The target was a DUF4259 domain-containing protein.

Target sequence: MPETPPARPASRPDLRDGGAADSPTDTVGAMGAEGTTPGPEALLHSGLTTLGEVACRYQADEICPEDLPVIAAEALAAGLDSPTLCELAGWPRHADARDIRDAFEQALAESGIELPDPSLARRHALRRLAARLIDGETAPADLVTDDWWETEVETAAERSFVALIPQCECCIEYTLGLDQQTWTAQLRIAALALTSSPPIGPGC

Starting nanobody, numbered sequentially rather than by an antibody scheme: EVQLVESGGGLVQAGGSLGLSCSASGLSLSGRIMGWYRQAPGKQREFVARINWRESTNYADTVKGRFTISRDNAKNTVYLQMNSLKPEDTAVYYCSSKRLGGPAYWGQGTLVTVSS

The predicted pose of the binder on its target:
């Protein structure tokens, strides 16, 4: 049976978006030394992410533009020094997304950070998605309307996982031939296989 | 409170055109994936079109070349221009909004009827 819209579309069960922008409460200080400008490997305020790692997640479309001004402010607090980071850090979250993207990409260039190959970035994001699925941080239903089904992948584990991500809920039964419970179980098995497979390596 | 409200549905003859819009309140479209889905009576909901925050678009094969999704973030609105309509396009059309890997918000739908 297709999933109907929620009976009350103004439902408020999930005001949080499921993107990577939800940061843990972590207060790791700036790693900069006097007279030395921290590079892209300096840990940002969240303590789990460098500006280089942010670039990878950005290229994979894991970071919404509205979160980039705060990320820019965190990069400055970590001691990174870019005129465009300074400008971006002062922008409102609701500024035009195209302007925010352009400023962020310019800030990366000023910091000596190249954006990775989009396909490589998306493969790394696919592993993070699989891990979040295993940990229960992402519900299987949240994948149904995503665009992962178009992701170019390289390994059998990646192909097996992506093959279970449908364009819409009706495709679970119509195309995959699975009921909801079986689909959820197979998706989890494929996610475990993907996260257990050899890592992609650096470069992202 | 987040609300997505579709409008523009109605009756149109085959071969005609119709423009749908979806207005959002309680959230900004700027960082979100917006989509259109449709459900014909007695059928499962199906994907129609999607546009992400970089304005990259995807379409179901059944509508490619006939339908166009667009967004106007200043008006907090997403549009679906439907051309060369066919009776099989008859459905309730739903707007959706989500962040990547997150839950979707849905509108209540607008009915499009294409008569032969």
């Amino acid at each position: 049976m297709p999933e109907t819209p929620p009976a009350r579309p103004a439902s408020r069960p999930d005001l949080r978006d499921g993107g990577a922008a939800d940061s843990p409460t972590d207060t790791v200080g700036a790693m900069g030394a006097e007279g030395t400008t921290p590079g892209p490997e300096a840990l940002l305020h969240s303590g789990l992410t460098t500006l280089g790692e942010v670039a990878c997640r950005y290229q994979a479309d894991e970071i919404c533009p509205e979160d980039l001004p705060v990320i820019a402010a965190e990069a400055l607090a970590a001691g990174l020094d870019s005129p465009t980071l300074c400008e971006l850090a002062g922008w409102p979250r609701h500024a035009d997304a195209r302007d925010i993207r352009d400023a962020f990409e310019q800030a990366l260039a000023e910091s000596g950070i190249e954006l990775p190959d989009p396909s490589l970035a998306r493969r790394h994001a696919l592993r993070r998605l699989a891990a979040r699925l295993i940990d229960g941080e992402t519900a299987p239903a949240d994948l149904v309307t995503d665009d992962w089904w178009e992701t170019e992948v390289e390994t059998a584990a990646e192909r097996s996982f992506v093959a279970l991500i449908p364009q819409c809920e009706c495709c679970i039964e119509y195309t995959l031939g699975l009921d909801q419970q079986t689909w959820t179980a197979q998706l989890r098995i494929a996610a475990l296989a993907l996260t257990s497979s050899p890592p992609i390596g650096p470069g992202c | 409170e987040v609300q997505l409200v579709e409008s523009g549905g109605g009756l149109v003859q085959a071969g005609g055109s119709l423009g749908l819009s979806c207005s959002a309140s309680g959230l900004s479209l700027s960082g979100r994936i917006m989509g259109w889905y449709r459900q014909a009576p007695g059928k499962q909901r199906e994907f129609v079109a999607r546009i992400n925050w970089r304005e990259s678009t995807n379409y179901a094969d059944t509508v490619k070349g006939r339908f166009t999704i667009s967004r106007d973030n200043a008006k907090n609105t997403v549009y679906l221009q439907m051309n060369s309509l066919k009776p099989e396009d008859t459905a309730v059309y739903y707007c959706s909004s989500k962040r990547l890997g997150g839950p979707a918000y849905w509108g209540q739908g607008t009915l499009v009827t294409v008569s032969s």

All structures and binding outcomes here are predictions from modelled interfaces, not measurements.

The first candidate combined R99W and L100P in CDR3. Arg99 had formed salt bridges with the target's Glu66 and Asp67, and Leu100 had rested against its Asp61, Glu62 and Trp148. Predicted binding was lower, and the start remained the running best. No reliable pose emerged, though losing a positive charge beside two carboxylates was a plausible cost.

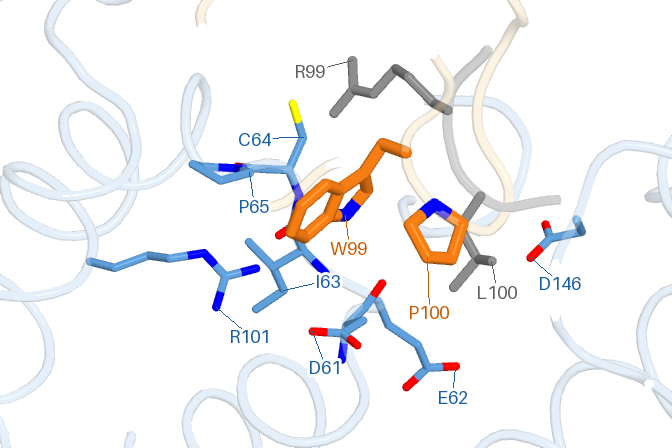
R99W and L100P near target Asp61, Glu62 and Cys64, with old side chains gray, new ones orange and target residues blue. The close-ups each come from a single predicted structure, whose polar contacts are dashed; the discussion ignores those that don't recur across predictions.

Next came R54I, G102R and Y105H. Arg54 in CDR2 had paired with target Asp61 and hydrogen-bonded to the backbone of target Tyr58, while the other two positions only grazed the target. These edits greatly impaired predicted binding. The pose was uncertain, but isoleucine could have supplied neither of arginine's polar interactions.

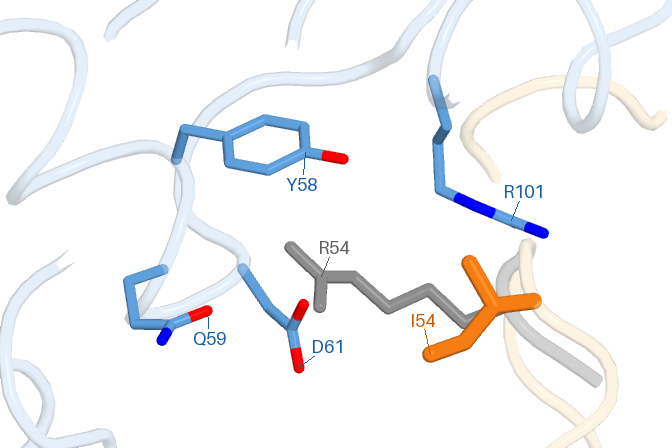
R54I laid onto the earlier design's pose, near target Tyr58 and Asp61.

Another candidate carried S30F, R32K and R54K. In CDR1, Ser30 had brushed target Ala97 and Arg32 had lacked a steady partner; Arg54 had held target Asp61 and Tyr58. The modelling marked this as a neutral change, and it was not kept. Phe30 leaned on target Ala97, Lys32 paired with target Glu66, and Lys54 kept the salt bridge but lost the hydrogen bond. Positive charge may have sufficed at 54, or gains offset losses.

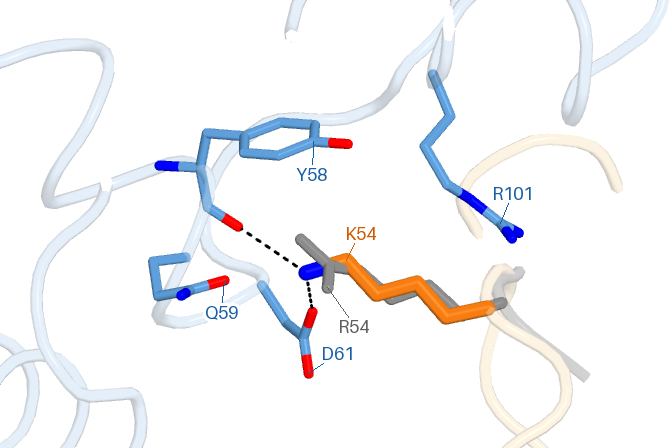
R54K near target Tyr58, Asp61 and Arg101.

S28P, G31S and N58S followed. Ser28 had made no lasting contact, Gly31 had skimmed target Cys64 and Pro65, and Asn58 had hydrogen-bonded to target Glu150. Binding was expected to be stronger, and this became the running best. In a shifted pose, Pro28 met target His94, Ser31 fitted against target Pro65 and bonded to the Glu66 backbone, and Ser58 bonded to target Asp147 and Glu150. Firmer CDR1 anchoring probably contributed, though no edit was isolated.

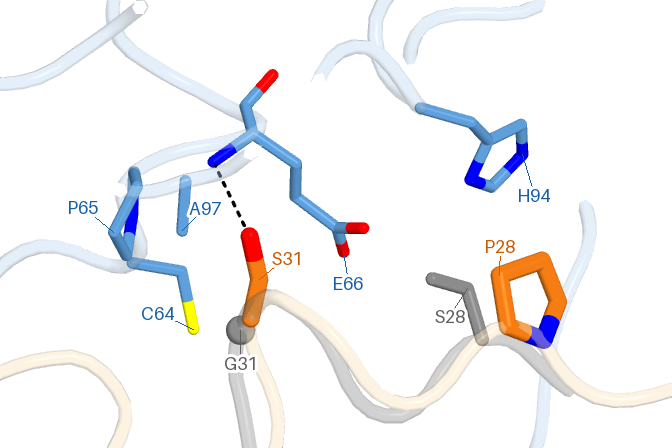
G31S and S28P near target Pro65, Glu66 and His94.

S58G and R99K altered the serine bonded to target Asp147 and Glu150 and the arginine bridging target Glu66 and Asp67. Predicted affinity stood below that of the running best. Gly58 lost both hydrogen bonds, and Lys99 paired with target Glu66 alone. Arginine's broad guanidinium group may have been better at spanning two carboxylates.

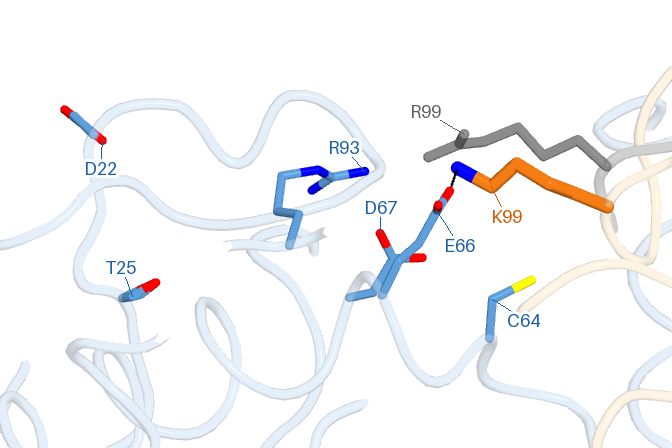
R99K near target Glu66, Asp67 and Arg93.

S31G was then paired with Y105F. Ser31 had gripped target Pro65 and Glu66, whereas Tyr105 had no steady contact. Computationally, this binder compared unfavorably with the running best. Phe105 also stayed clear of the target, while Gly31 lost its hydrogen bond, as did neighbouring Ser30. Looser CDR1 attachment was the likelier cause.

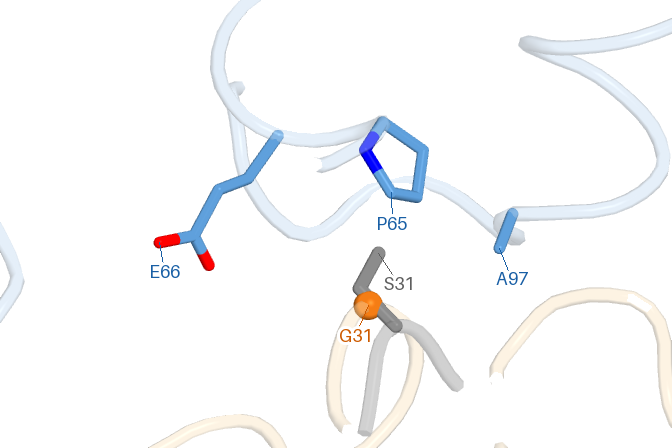
S31G near target Pro65, Glu66 and Ala97.

The next candidate joined S58G with L100R. Ser58 had bonded to target Asp147 and Glu150, and Leu100 had lain against target Glu62 and Ile63. Predicted binding was higher, and both edits were carried forward. Arg100 formed salt bridges with target Asp146 and Asp147 and bonded to the Asp61 backbone, despite the nearby positive charge of target Arg122. Since Gly58 hardly reached the target, arginine's fit to this acidic patch probably drove the gain.

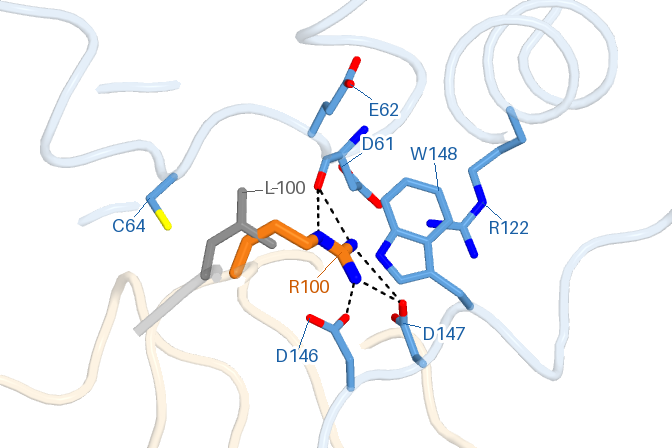
L100R near target Asp61, Arg122, Asp146 and Asp147.

S31G and R100L replaced the serine bonded to target Glu66 and the arginine paired with target Asp146 and Asp147. Together they severely impaired modelled binding. Leu100 still touched target Glu62, Asp146 and Trp148 but could form no salt bridges, and Gly31 made only glancing contact. Weakening two loops at once likely explained the size of the drop.

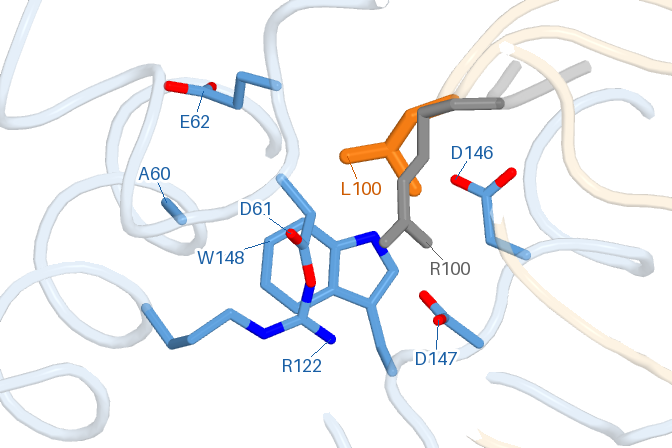
R100L near target Glu62, Asp146, Asp147 and Trp148.

S31Y came with G58D. Ser31 had sat against target Pro65 and Glu66, and Gly58 just within reach of target Glu150. The prediction was a much worse binder. Tyr31 turned to target Asp61, Pro65 and Arg101, and the binder's Pro28 and Ser30 lost contacts. Asp58 bonded to target Gln167. The ring may have displaced CDR1, and the added negative charge may have suited this acidic surface poorly.

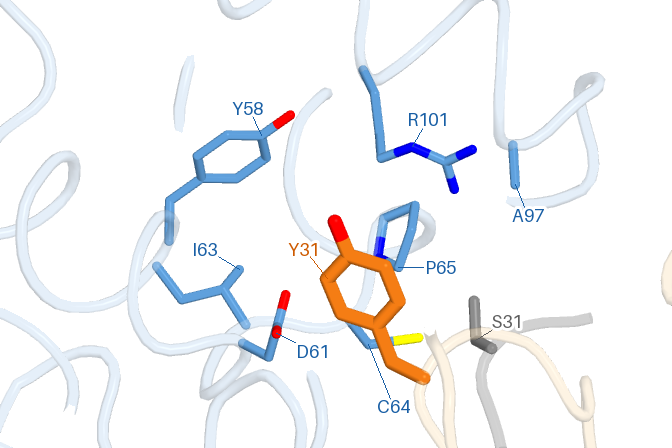
S31Y near target Asp61, Pro65 and Arg101.

R100G and G102P both fell in CDR3, where Arg100 had engaged target Asp146 and Asp147 and Gly102 had grazed target Asp142. Expected binding was far weaker than the running best's. No dependable pose was found. Removing the side chain at 100 and constraining the backbone at 102 could each have disrupted the loop.

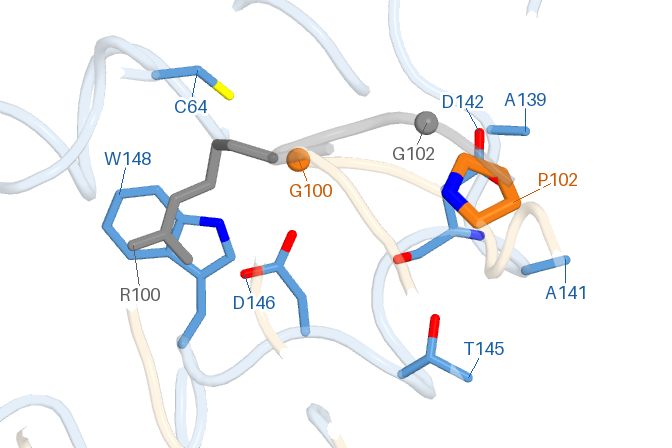
R100G and G102P laid onto the earlier design's pose, near target Asp142, Asp146 and Trp148.

S30N and R50G came next. Ser30 had bonded to the backbone of target Ala97, and Arg50 in CDR2 had formed salt bridges with target Asp147 and Glu150. Computed affinity stood far below that of the running best. Asn30 bonded to the backbone of target Ala95 instead, while Gly50 scarcely reached target Trp149. The binder's Arg100 also lost its bridge to target Asp146, suggesting a looser hold on the acidic patch.

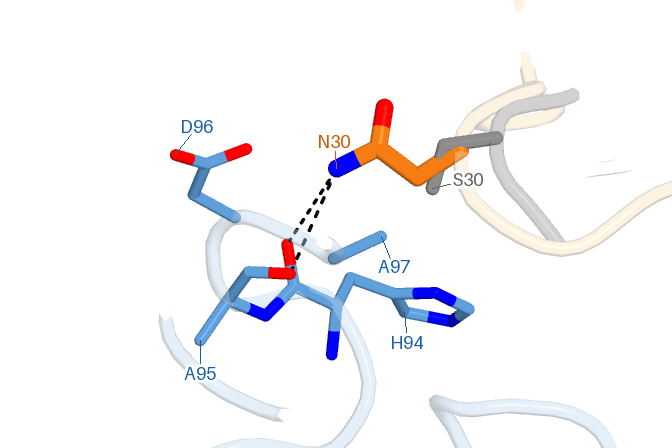
S30N near target Ala95 and Ala97.

A further candidate carried R50S, R100H and A104P. Both arginines had paired with acidic target residues, including Asp147, and Ala104 had rested on target Thr145. In the model, it bound less favorably than the running best. Ser50 and Pro104 made only faint contact, and His100 touched just target Glu62. Neither serine nor a mostly neutral histidine was likely to replace the lost salt bridges.

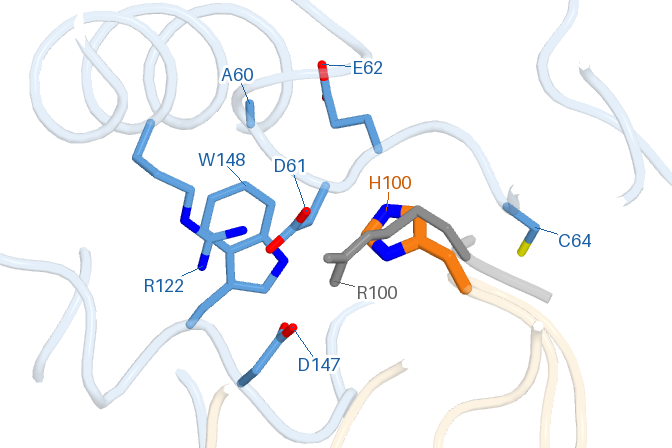
R100H near target Glu62, Asp147 and Trp148.

S30R was tried with T57N. Ser30 had bonded to target Ala97, and Thr57 had brushed target Glu150. Predicted binding was much lower. Asn57 had no steady partner, and Arg30 bonded to target His94, while the binder's Pro28 lost that histidine and Ser31 lost its hydrogen bond. Bulk alone was a doubtful explanation, since Phe30 had appeared in a neutral candidate; arginine's new attachment may have pulled CDR1 out of place.

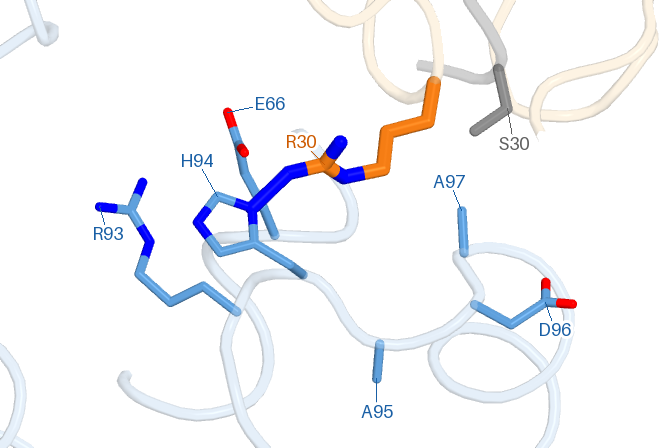
S30R near target His94 and Ala97.

L29F and R100P changed a CDR1 leucine with no steady target contact and the arginine bridging target Asp146 and Asp147. They improved predicted binding, giving a new running best. Phe29 stayed off the target, and Pro100 lay against target Glu62 and Cys64. As the pose shifted, the binder's Pro28 and Arg32 engaged target Glu66. The contacts did not fully explain a gain despite lost salt bridges, though either edit might have shaped its loop favorably. The result suggested that R99W had been the main liability in the first candidate.

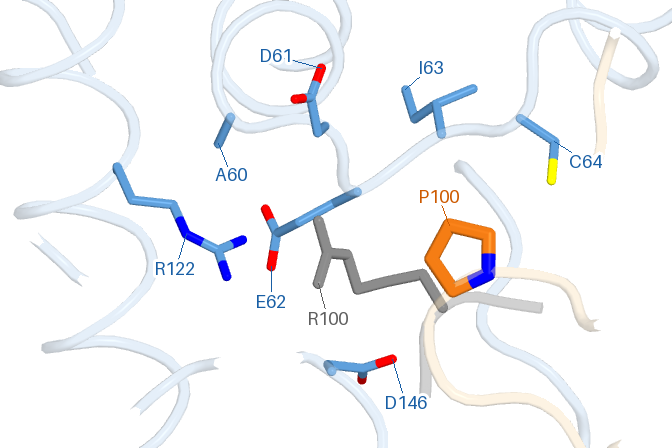
R100P near target Glu62, Cys64 and Asp146.

P28R was combined with R99Y. Pro28 had touched target Glu66 and Arg93, and Arg99 had paired with target Glu66 and Asp67. The modelling marked this as a far worse binder. Arg28 paired with target Glu66 but sat near the like-charged Arg93, and Tyr99 offered only a hydrogen bond to that glutamate. The binder's Ser30 and Ser31 lost contacts too, so the new charge apparently could not compensate.

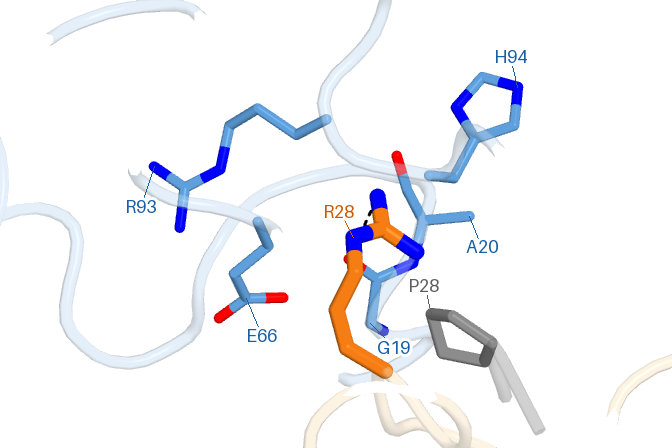
P28R near target Glu66 and Arg93.

R50G and R54Y replaced the CDR2 arginines that had contacted target Asp147 and target Tyr58 and Asp61, respectively. Binding was expected to be much weaker than the running best's. Gly50 hardly met the target, and Tyr54 moved onto target Pro65, Ala97 and Arg101. Aromatic packing seemingly could not make up for removing two positive charges from an acidic interface.

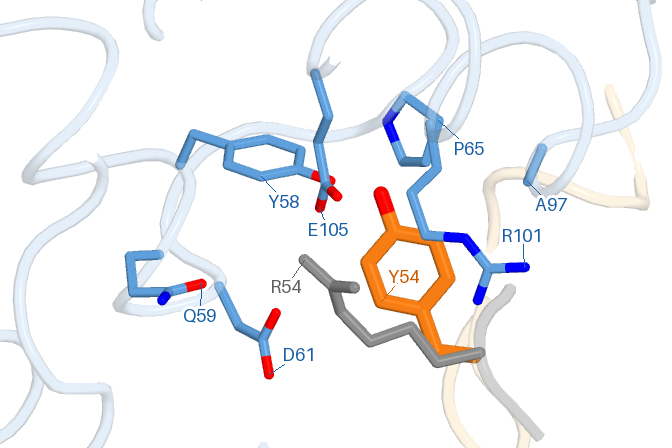
R54Y near target Asp61, Pro65, Ala97 and Arg101.

The best design overall came from the L29F and R100P candidate. It differed from the start by S28P, L29F, G31S, N58G and L100P, and was predicted to bind far better, with a confidently modelled interface.

Final sequence: EVQLVESGGGLVQAGGSLGLSCSASGLPFSSRIMGWYRQAPGKQREFVARINWRESTGYADTVKGRFTISRDNAKNTVYLQMNSLKPEDTAVYYCSSKRPGGPAYWGQGTLVTVSS

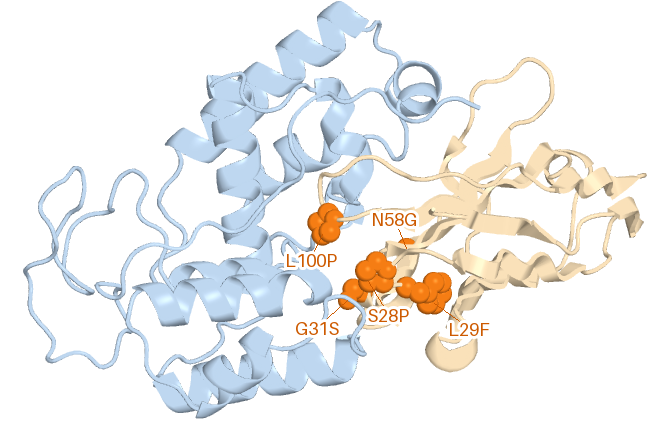
The whole final complex, with the target pale blue, the binder pale orange and side chains that differ from the start as orange spheres.

The predictions favored a binder that met this target's acidic surface with well-placed positive charges: Arg99 at target Glu66 and Asp67, Arg54 (or possibly lysine) at target Asp61, and Arg50 at target Asp147. Lys98, never varied, paired with target Asp146, while the equally untested Trp53 covered target Asp61 and Ile63 through Pro65. In CDR1, the favored arrangement was Pro28 with serines at 30 and 31, whose small polar side chains suited bonding to the backbones of target Ala97 and Glu66. Position 100 accepted either a charge-pairing arginine or, alongside Phe29, a compact proline, and position 58 tolerated glycine.

The predictions disfavored candidates that replaced Arg99, stripped the charge from 50 or 54, put glycine or tyrosine at 31, or added arginine at 28 or 30 near target Arg93 and His94. Because edits always came in combination, these preferences remained inferences.